# Nanobody mutations at the surface of FosA

The target was the bacterial glutathione transferase FosA.

Target sequence: MTRVRGLNHVTLAVADVDRAVAFYRDLLGFRLRALWPEGAYLEAGPLWLCLSHDPAAAGQTRADYTHIAFDVAAEAFDELASQVAQAAPIWRENRSEGKSLYVLDPDGHKIELHDGSLESRLAAYRRDPCKGVTVFD

Starting nanobody, numbered sequentially like the target: QVQLVETGGGLVQPGGSLRLSCTASGFEFDISIMTWYRQAPGKQRELVAVIKSLSGSTNYTDSVRGRFTISRDNTKNMVYLQMNSLKPEDTAVYYCNVLYGNSWGQGTQVTVSS

Folding the sequences together gives this model.
């Protein structure tokens, strides 16, 4: 089968590696796997997150909706979201099925914490169909 | 388990100096950003100073800049706050922590009065 098998990793450009590691490891609970002056590798379950030093990342405001959503267990969501909301700016209110918190990381990357799944989202559409949503298998 | 033990507080006259110490354990100290906070009676806890792990760079809240110096000793897992030219408004309980840490020590009382 010649096809994409999944997400291999995500790389974020950061102005300050120390600051970014503190956010993803100490606040969000990623496990630090590698660290050097210009970057870091972290993991959360199967996710490989790369942080790469880039001074050009400083001070940039990102206007569009592009963001990364990280998975949080439903039973842990409220406590983690409360801690993160106190430490990071919120960029959006949740308007979708499932619990979400939308915050900026220290370099202005848009991230989401989400406790749901694609499966739960599709199940909600099947139970209460919205206009124009076609669900496939 | 994160443990933080602050020492070095006391009573001092305006213009005096104190050196606070923090012994830290239960986390990877030498790659963690360390902070000092303070809390005056009836006030919210406020950030005072930050020292980064990799670069070693420091930053301070405006009211203490030029008077306080944060430093660290990674071989002893210790963070220090040298406080000079103390003013009555510096009176507070001082706490160290890792950045984003939610476990707190008892703190150390600093009282500046004549």
């Amino acid at each position: 089968m010649t096809r994409v098998r999944g997400l291999n990793h995500v790389t974020l450009a950061v102005a300050d590696v120390d600051r970014a590691v503190a956010f993803y490891r100490d606040l969000l609970g990623f496990r630090l796997r590698a660290l050097w002056p210009e970057g870091a590798y972290l993991e959360a379950g199967p996710l490989w997150l790369c942080l790469s030093h880039d001074p050009a990342a400083a001070g940039q405001t990102r206007a569009d909706y592009t963001h990364i959503a990280f998975d949080v267990a439903a039973e842990a969501f409220d406590e983690l979201a409360s801690q993160v909301a106190q430490a990071a700016p919120i960029w959006r209110e949740n308007r979708s099925e499932g619990k979400s918190l939308y915050v900026l990381d220290p370099d202005g990357h848009k991230i989401e914490l989400h406790d749901g799944s694609l499966e739960s989202r599709l199940a909600a559409y099947r139970r209460d169909p919205c206009k124009g949503v076609t669900v496939f298998d | 388990q994160v443990q933080l033990v602050e020492t070095g507080g006391g009573l001092v006259q305006p213009g005096g100096s104190l050196r606070l110490s923090c012994t830290a354990s239960g986390f990877e100290f030498d790659i963690s950003i360390m902070t000092w906070y303070r809390q005056a009676p009836g006030k919210q806890r406020e950030l005072v100073a930050v020292i980064k792990s990799l670069s070693g760079s420091t930053n301070y809240t405006d009211s203490v800049r030029g008077r306080f110096t944060i430093s660290r000793d990674n071989t002893k897992n210790m963070v220090y706050l040298q406080m000079n030219s103390l003013k009555p408004e510096d009176t507070a309980v001082y706490y160290c922590n890792v950045l984003y840490g939610n476990s707190w020590g008892q703190g150390t009382q600093v009282t500046v009065s004549s």

All structures and effects on binding were computed with a model, and none was measured.

## The three CDR loops

The first round mutated the binder from S to H at position 55, in CDR2, and was predicted to be damaging. The serine had only grazed target D18, and the variant could not be placed reliably on the target. The bulkier ring may have fitted poorly beside the aspartate.

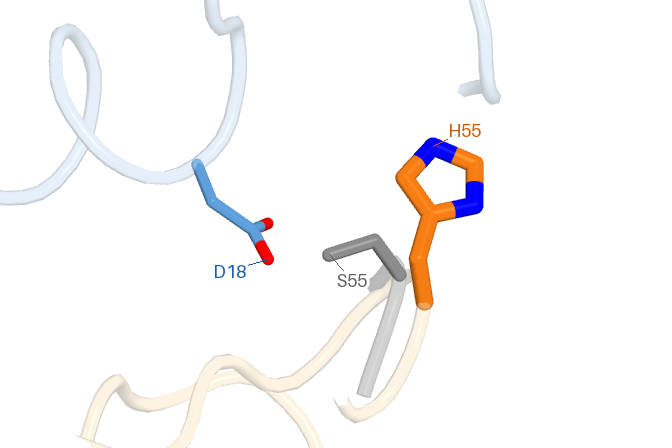
S to H at position 55 near target D18, with the old side chain in gray, the new one in orange and the target in blue. Dashes in these pictures mark polar contacts in a single prediction; the text follows the consensus of the predictions, so the two can differ.

Round 2 combined S to F at position 32 with Y to F at position 100, and the prediction was severe damage. Binder S32 had hydrogen-bonded to target R25, while binder Y100 had rested against target A22, F23, L27 and A87. Both mutations removed a hydroxyl, but with no dependable model of the complex, neither could be singled out.

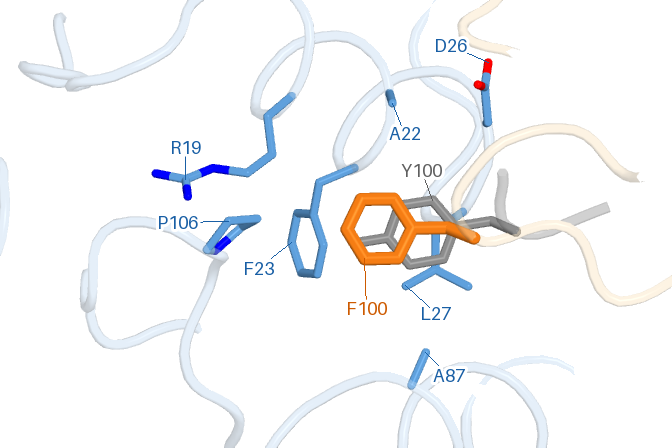
Y to F at position 100 among target A22, F23, D26, L27 and A87.

G to P at position 101, in CDR3, was predicted to be highly damaging in round 3. The glycine had made no lasting target contact, yet the variant's placement became uncertain. Proline restricts the backbone and may, in this parent, have disturbed the neighbouring binder Y100.

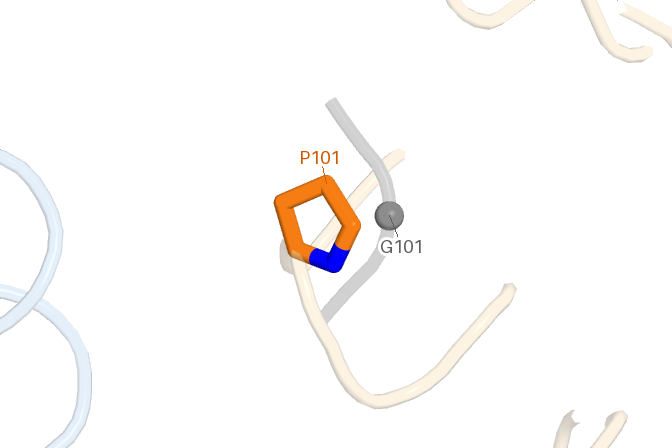
G to P at position 101, with no target residue close enough to be drawn.

## Margins of CDR1 and CDR2 and the adjoining CDR3

Round 4 introduced F to I at position 29, which was predicted to be advantageous and gave the new parent. Neither side chain steadily touched the target. Elsewhere, binder I33 gained packing against target A22, while the salt bridge from binder E28 to target R25 and the hydrogen bond from binder S53 to target D18 disappeared. The benefit was presumably indirect, perhaps a resettling of CDR1.

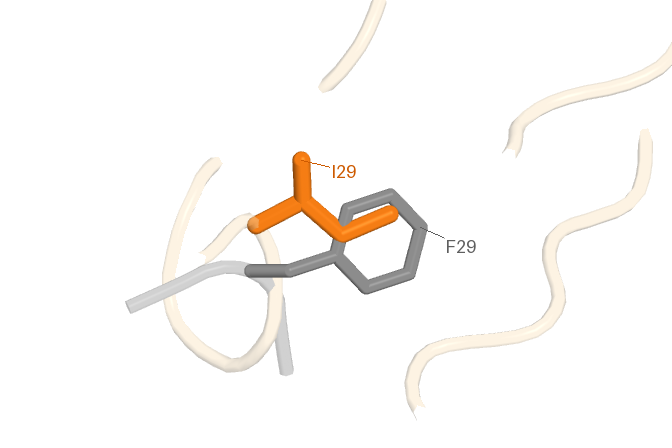
F to I at position 29, with no target residue within drawing range.

In round 5, S to K at position 57 together with G to P at position 101 was predicted to be very damaging. The lysine, like the serine, found no steady partner. The proline brushed target L27, and binder L54 gained contact with target V21. These additions did not explain the decline.

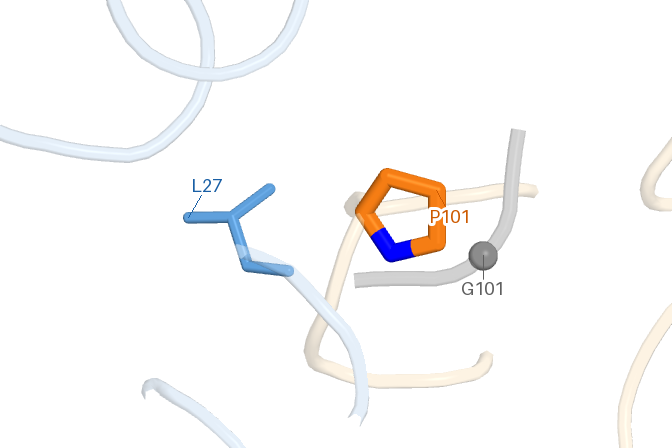
G to P at position 101 beside target L27.

Round 6 paired S to A at position 53 with L to E at position 54, and heavy damage was predicted. Binder S53 had only skimmed target D18, but binder L54 had lain against target V17, D18 and L35, with a backbone hydrogen bond to D18. The variant had no trustworthy placement. A carboxylate beside an aspartate and hydrophobic residues was a plausible cause, although it was not tested separately.

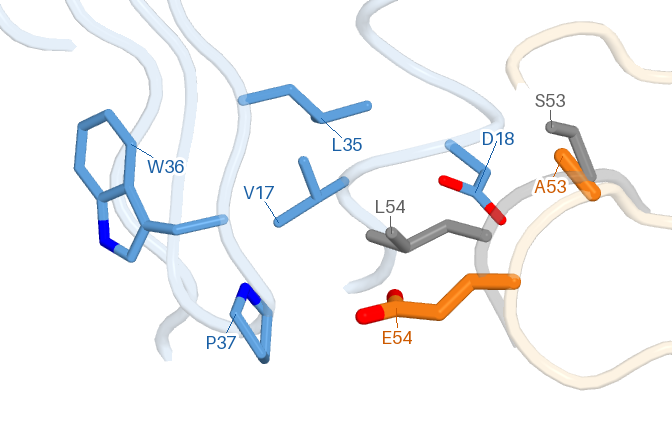
L to E at position 54 and S to A at position 53, near target V17, D18 and L35.

Tried alone on this parent in round 7, G to P at position 101 was again predicted to be strongly damaging. The proline lightly touched target L27, binder I33 reached target R19, and binder L54 exchanged target V17 for V21. The proline could therefore have accounted for the result of round 5 without the lysine.

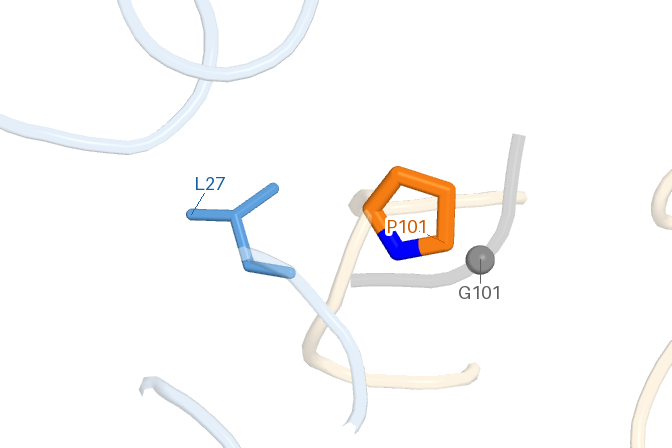
G to P at position 101, shown with target L27.

Round 8 returned to S to H at position 55, and the prediction was once more damaging. In this parent, the backbone of binder S55 hydrogen-bonded to target D18. The histidine lost that bond and merely grazed target P37, suggesting that a small residue let the loop approach more closely.

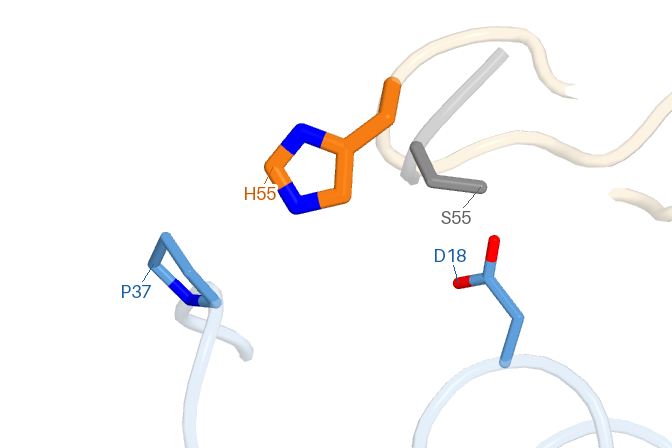
S to H at position 55 with target D18 and P37.

## CDR1 and CDR3 along the target helices

M to W at position 34 and G to P at position 101, combined in round 9, were predicted to be advantageous, and both entered the parent. Position 34 had no steady target contact before or after, and the proline only brushed target L27 and A87, but the binder shifted on the target. Binder D30 gained packing and a salt bridge with target R25, and binder S32 met target A22. Binder I31, I33 and L54 lost their packing against target R25, D18 and V17, respectively. Since the proline alone had been harmful, the tryptophan apparently changed its effect, perhaps by reshaping the support beneath the loops.

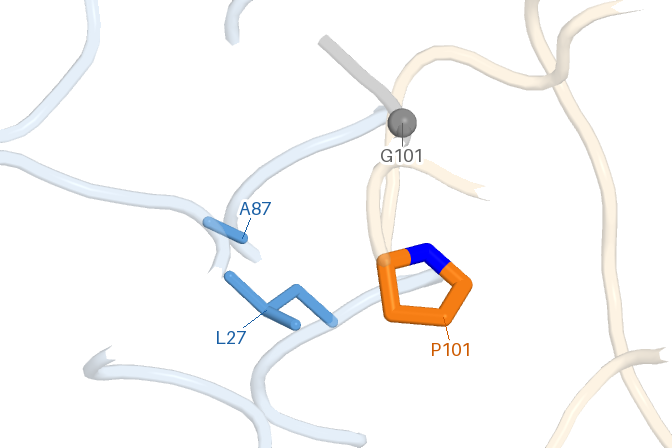
G to P at position 101 near target L27 and A87, with the old binder laid onto the new pose.

Round 10 mutated Y to D at position 100, with severe damage predicted. The binder's tyrosine had covered target A22, F23, L27, A87 and P106, and the variant could not be positioned with confidence. A short, charged side chain was probably unable to fill this hydrophobic patch and costly to bury there.

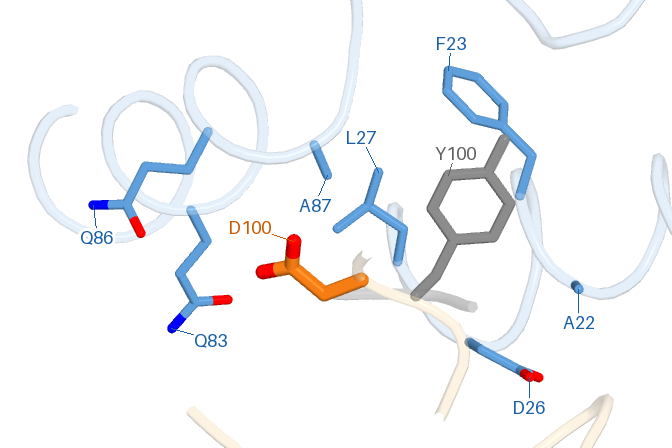
Y to D at position 100 near target A22, F23, L27 and A87, with the variant laid onto the earlier design's pose.

The pairing of I to L at position 31 and S to V at position 53 was predicted to be advantageous in round 11, and both were kept. Binder I31 had only skimmed target R25 and D26, whereas the leucine settled against D26. Position 53 made no steady contact in either form. Binder D30 traded its packing and salt bridge with target R25 for a backbone hydrogen bond. Leucine's later branch point may have suited this surface, but neither mutation was isolated.

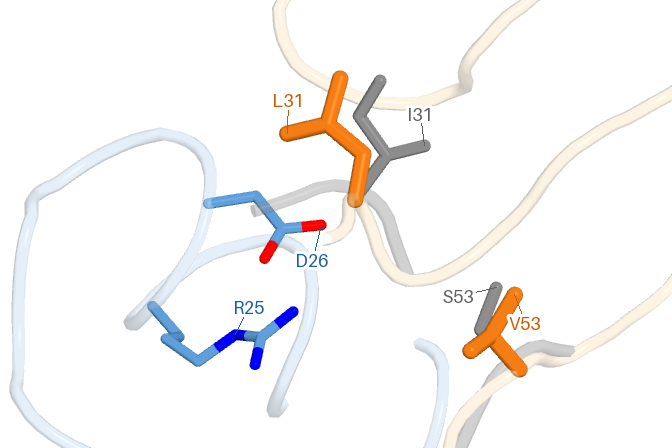
I to L at position 31 and S to V at position 53, with target R25 and D26.

## The surface around target D18, R25 and D26

Round 12 made S to K at position 57 alone; it was predicted to be advantageous and was carried forward. Where the serine had lacked a partner, the long, positively charged lysine formed a salt bridge with target D18. It had formed none in round 5, so the intervening changes had probably brought the aspartate within reach.

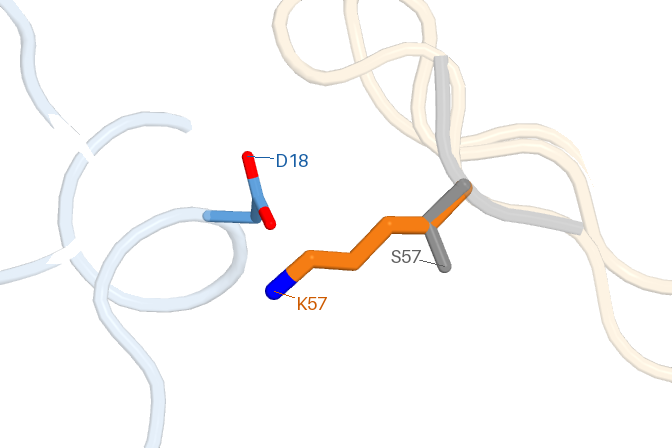
S to K at position 57 beside target D18.

For round 13, L to I at position 31 with P to N at position 101, the prediction was highly damaging. The isoleucine again only grazed target R25 and D26, and the asparagine lost the proline's light contact with target L27 and A87. Binder I29, which by then lay against target R25 and D26, lost both, and binder D30 lost its backbone hydrogen bond. New contacts from binder D30 and S32 to target R25, and from S32 to target A22, apparently did not compensate.

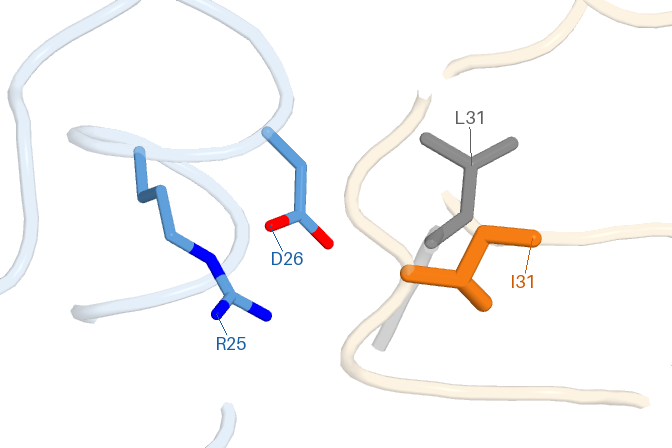
L to I at position 31 with target R25 and D26.

Round 14 joined F to Y at position 27 with L to D at position 54 and was predicted to be very damaging. Binder F27 had only brushed target D26, while binder L54 now rested on target R25. No reliable complex emerged. As in round 6, an acid near target D18 was a possible but unisolated cause.

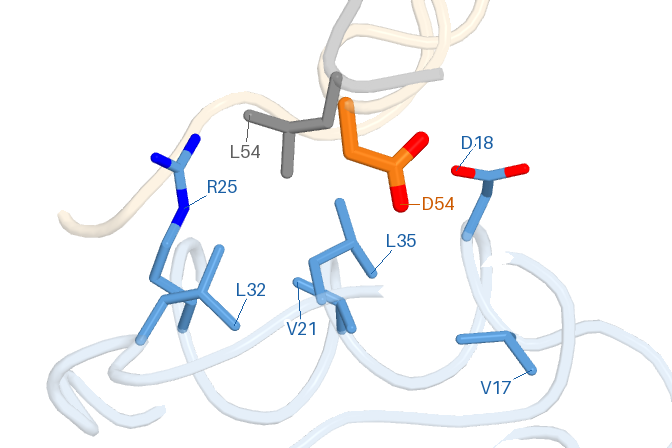
L to D at position 54 near target D18, V21, R25 and L35, with the variant laid onto the earlier design's pose.

Severe damage was also predicted in round 15, for I to D at position 33 with L to W at position 54. Binder I33 had nestled against target D18, R19 and A22, and binder L54 against target R25. The variant's placement was uncertain. The aspartate may have been repelled by target D18, the tryptophan may have been too large, or both.

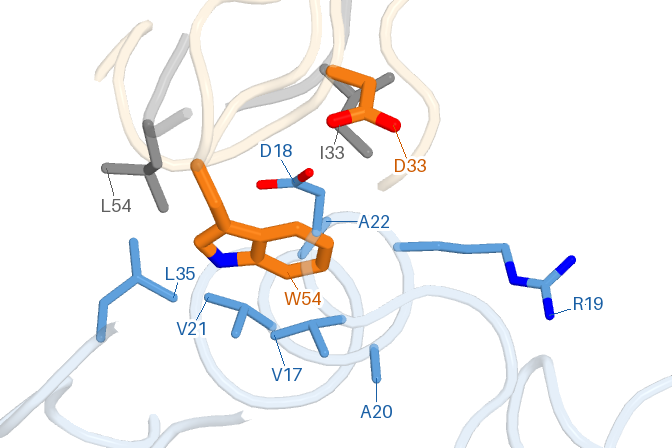
I to D at position 33 and L to W at position 54 near target D18, R19 and A22, with the variant laid onto the earlier design's pose.

Round 16 introduced L to R at position 54 and K to R at position 57, which were predicted to be strongly damaging. Binder R54 lay against target D18 and L35 and took over the salt bridge to D18, leaving binder R57 without a partner. The binder shifted: its D30 formed a salt bridge with target R25, its L31 met target L35 and its L99 met target R19. However, the packing of binder I29 and the backbone bond of D30 were lost, which suggested that new salt bridges could not replace the CDR1 fit.

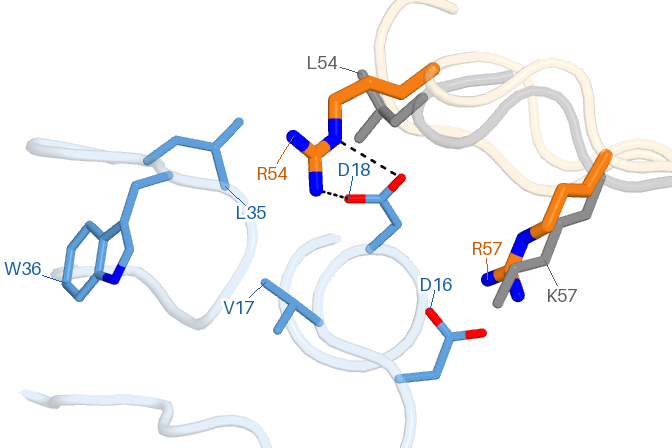
L to R at position 54 and K to R at position 57 near target D16, D18 and L35, with the old binder laid onto the new pose.

## The interface as a whole

The best design came from round 12 and differed from the start at I29, L31, W34, V53, K57 and P101. Its interface was modelled with confidence, and its predicted binding was far better than that of the starting nanobody.

Final sequence: QVQLVETGGGLVQPGGSLRLSCTASGFEIDLSIWTWYRQAPGKQRELVAVIKVLSGKTNYTDSVRGRFTISRDNTKNMVYLQMNSLKPEDTAVYYCNVLYPNSWGQGTQVTVSS

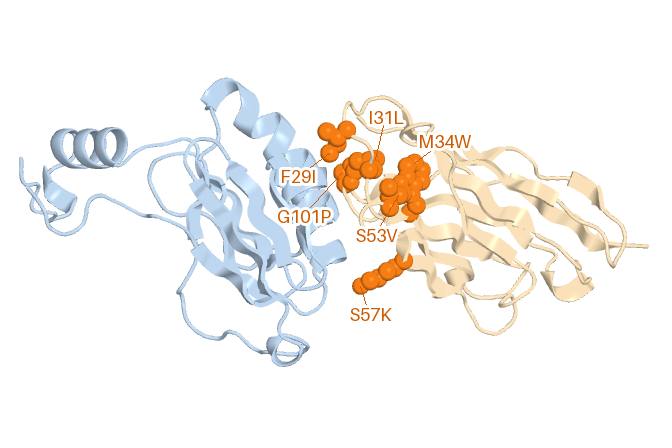
The final complex, with the target in pale blue, the binder in pale orange and side chains that differ from the start as orange spheres.

The predictions favored a binder that engaged three regions. The hydrophobic patch of target A22, F23, L27, A87 and P106 suited the aromatic binder Y100, with binder N102 also against A87. Target D16 and D18 suited lysines at binder positions 52 and 57, a small hydrogen-bonding serine at 55, and the aliphatic binder I33 alongside. Target R25 and D26 suited aliphatic packing from binder I29, L31 and L54, with hydrogen bonds from the binder's D30 backbone and S32.

The predictions disfavored aspartate at binder position 100 and histidine at 55, and favored proline at 101 only in the company of W34. Every variant that replaced binder L54 or I33 fared much worse, although always with a second mutation, so charged or bulky residues at these positions were best avoided.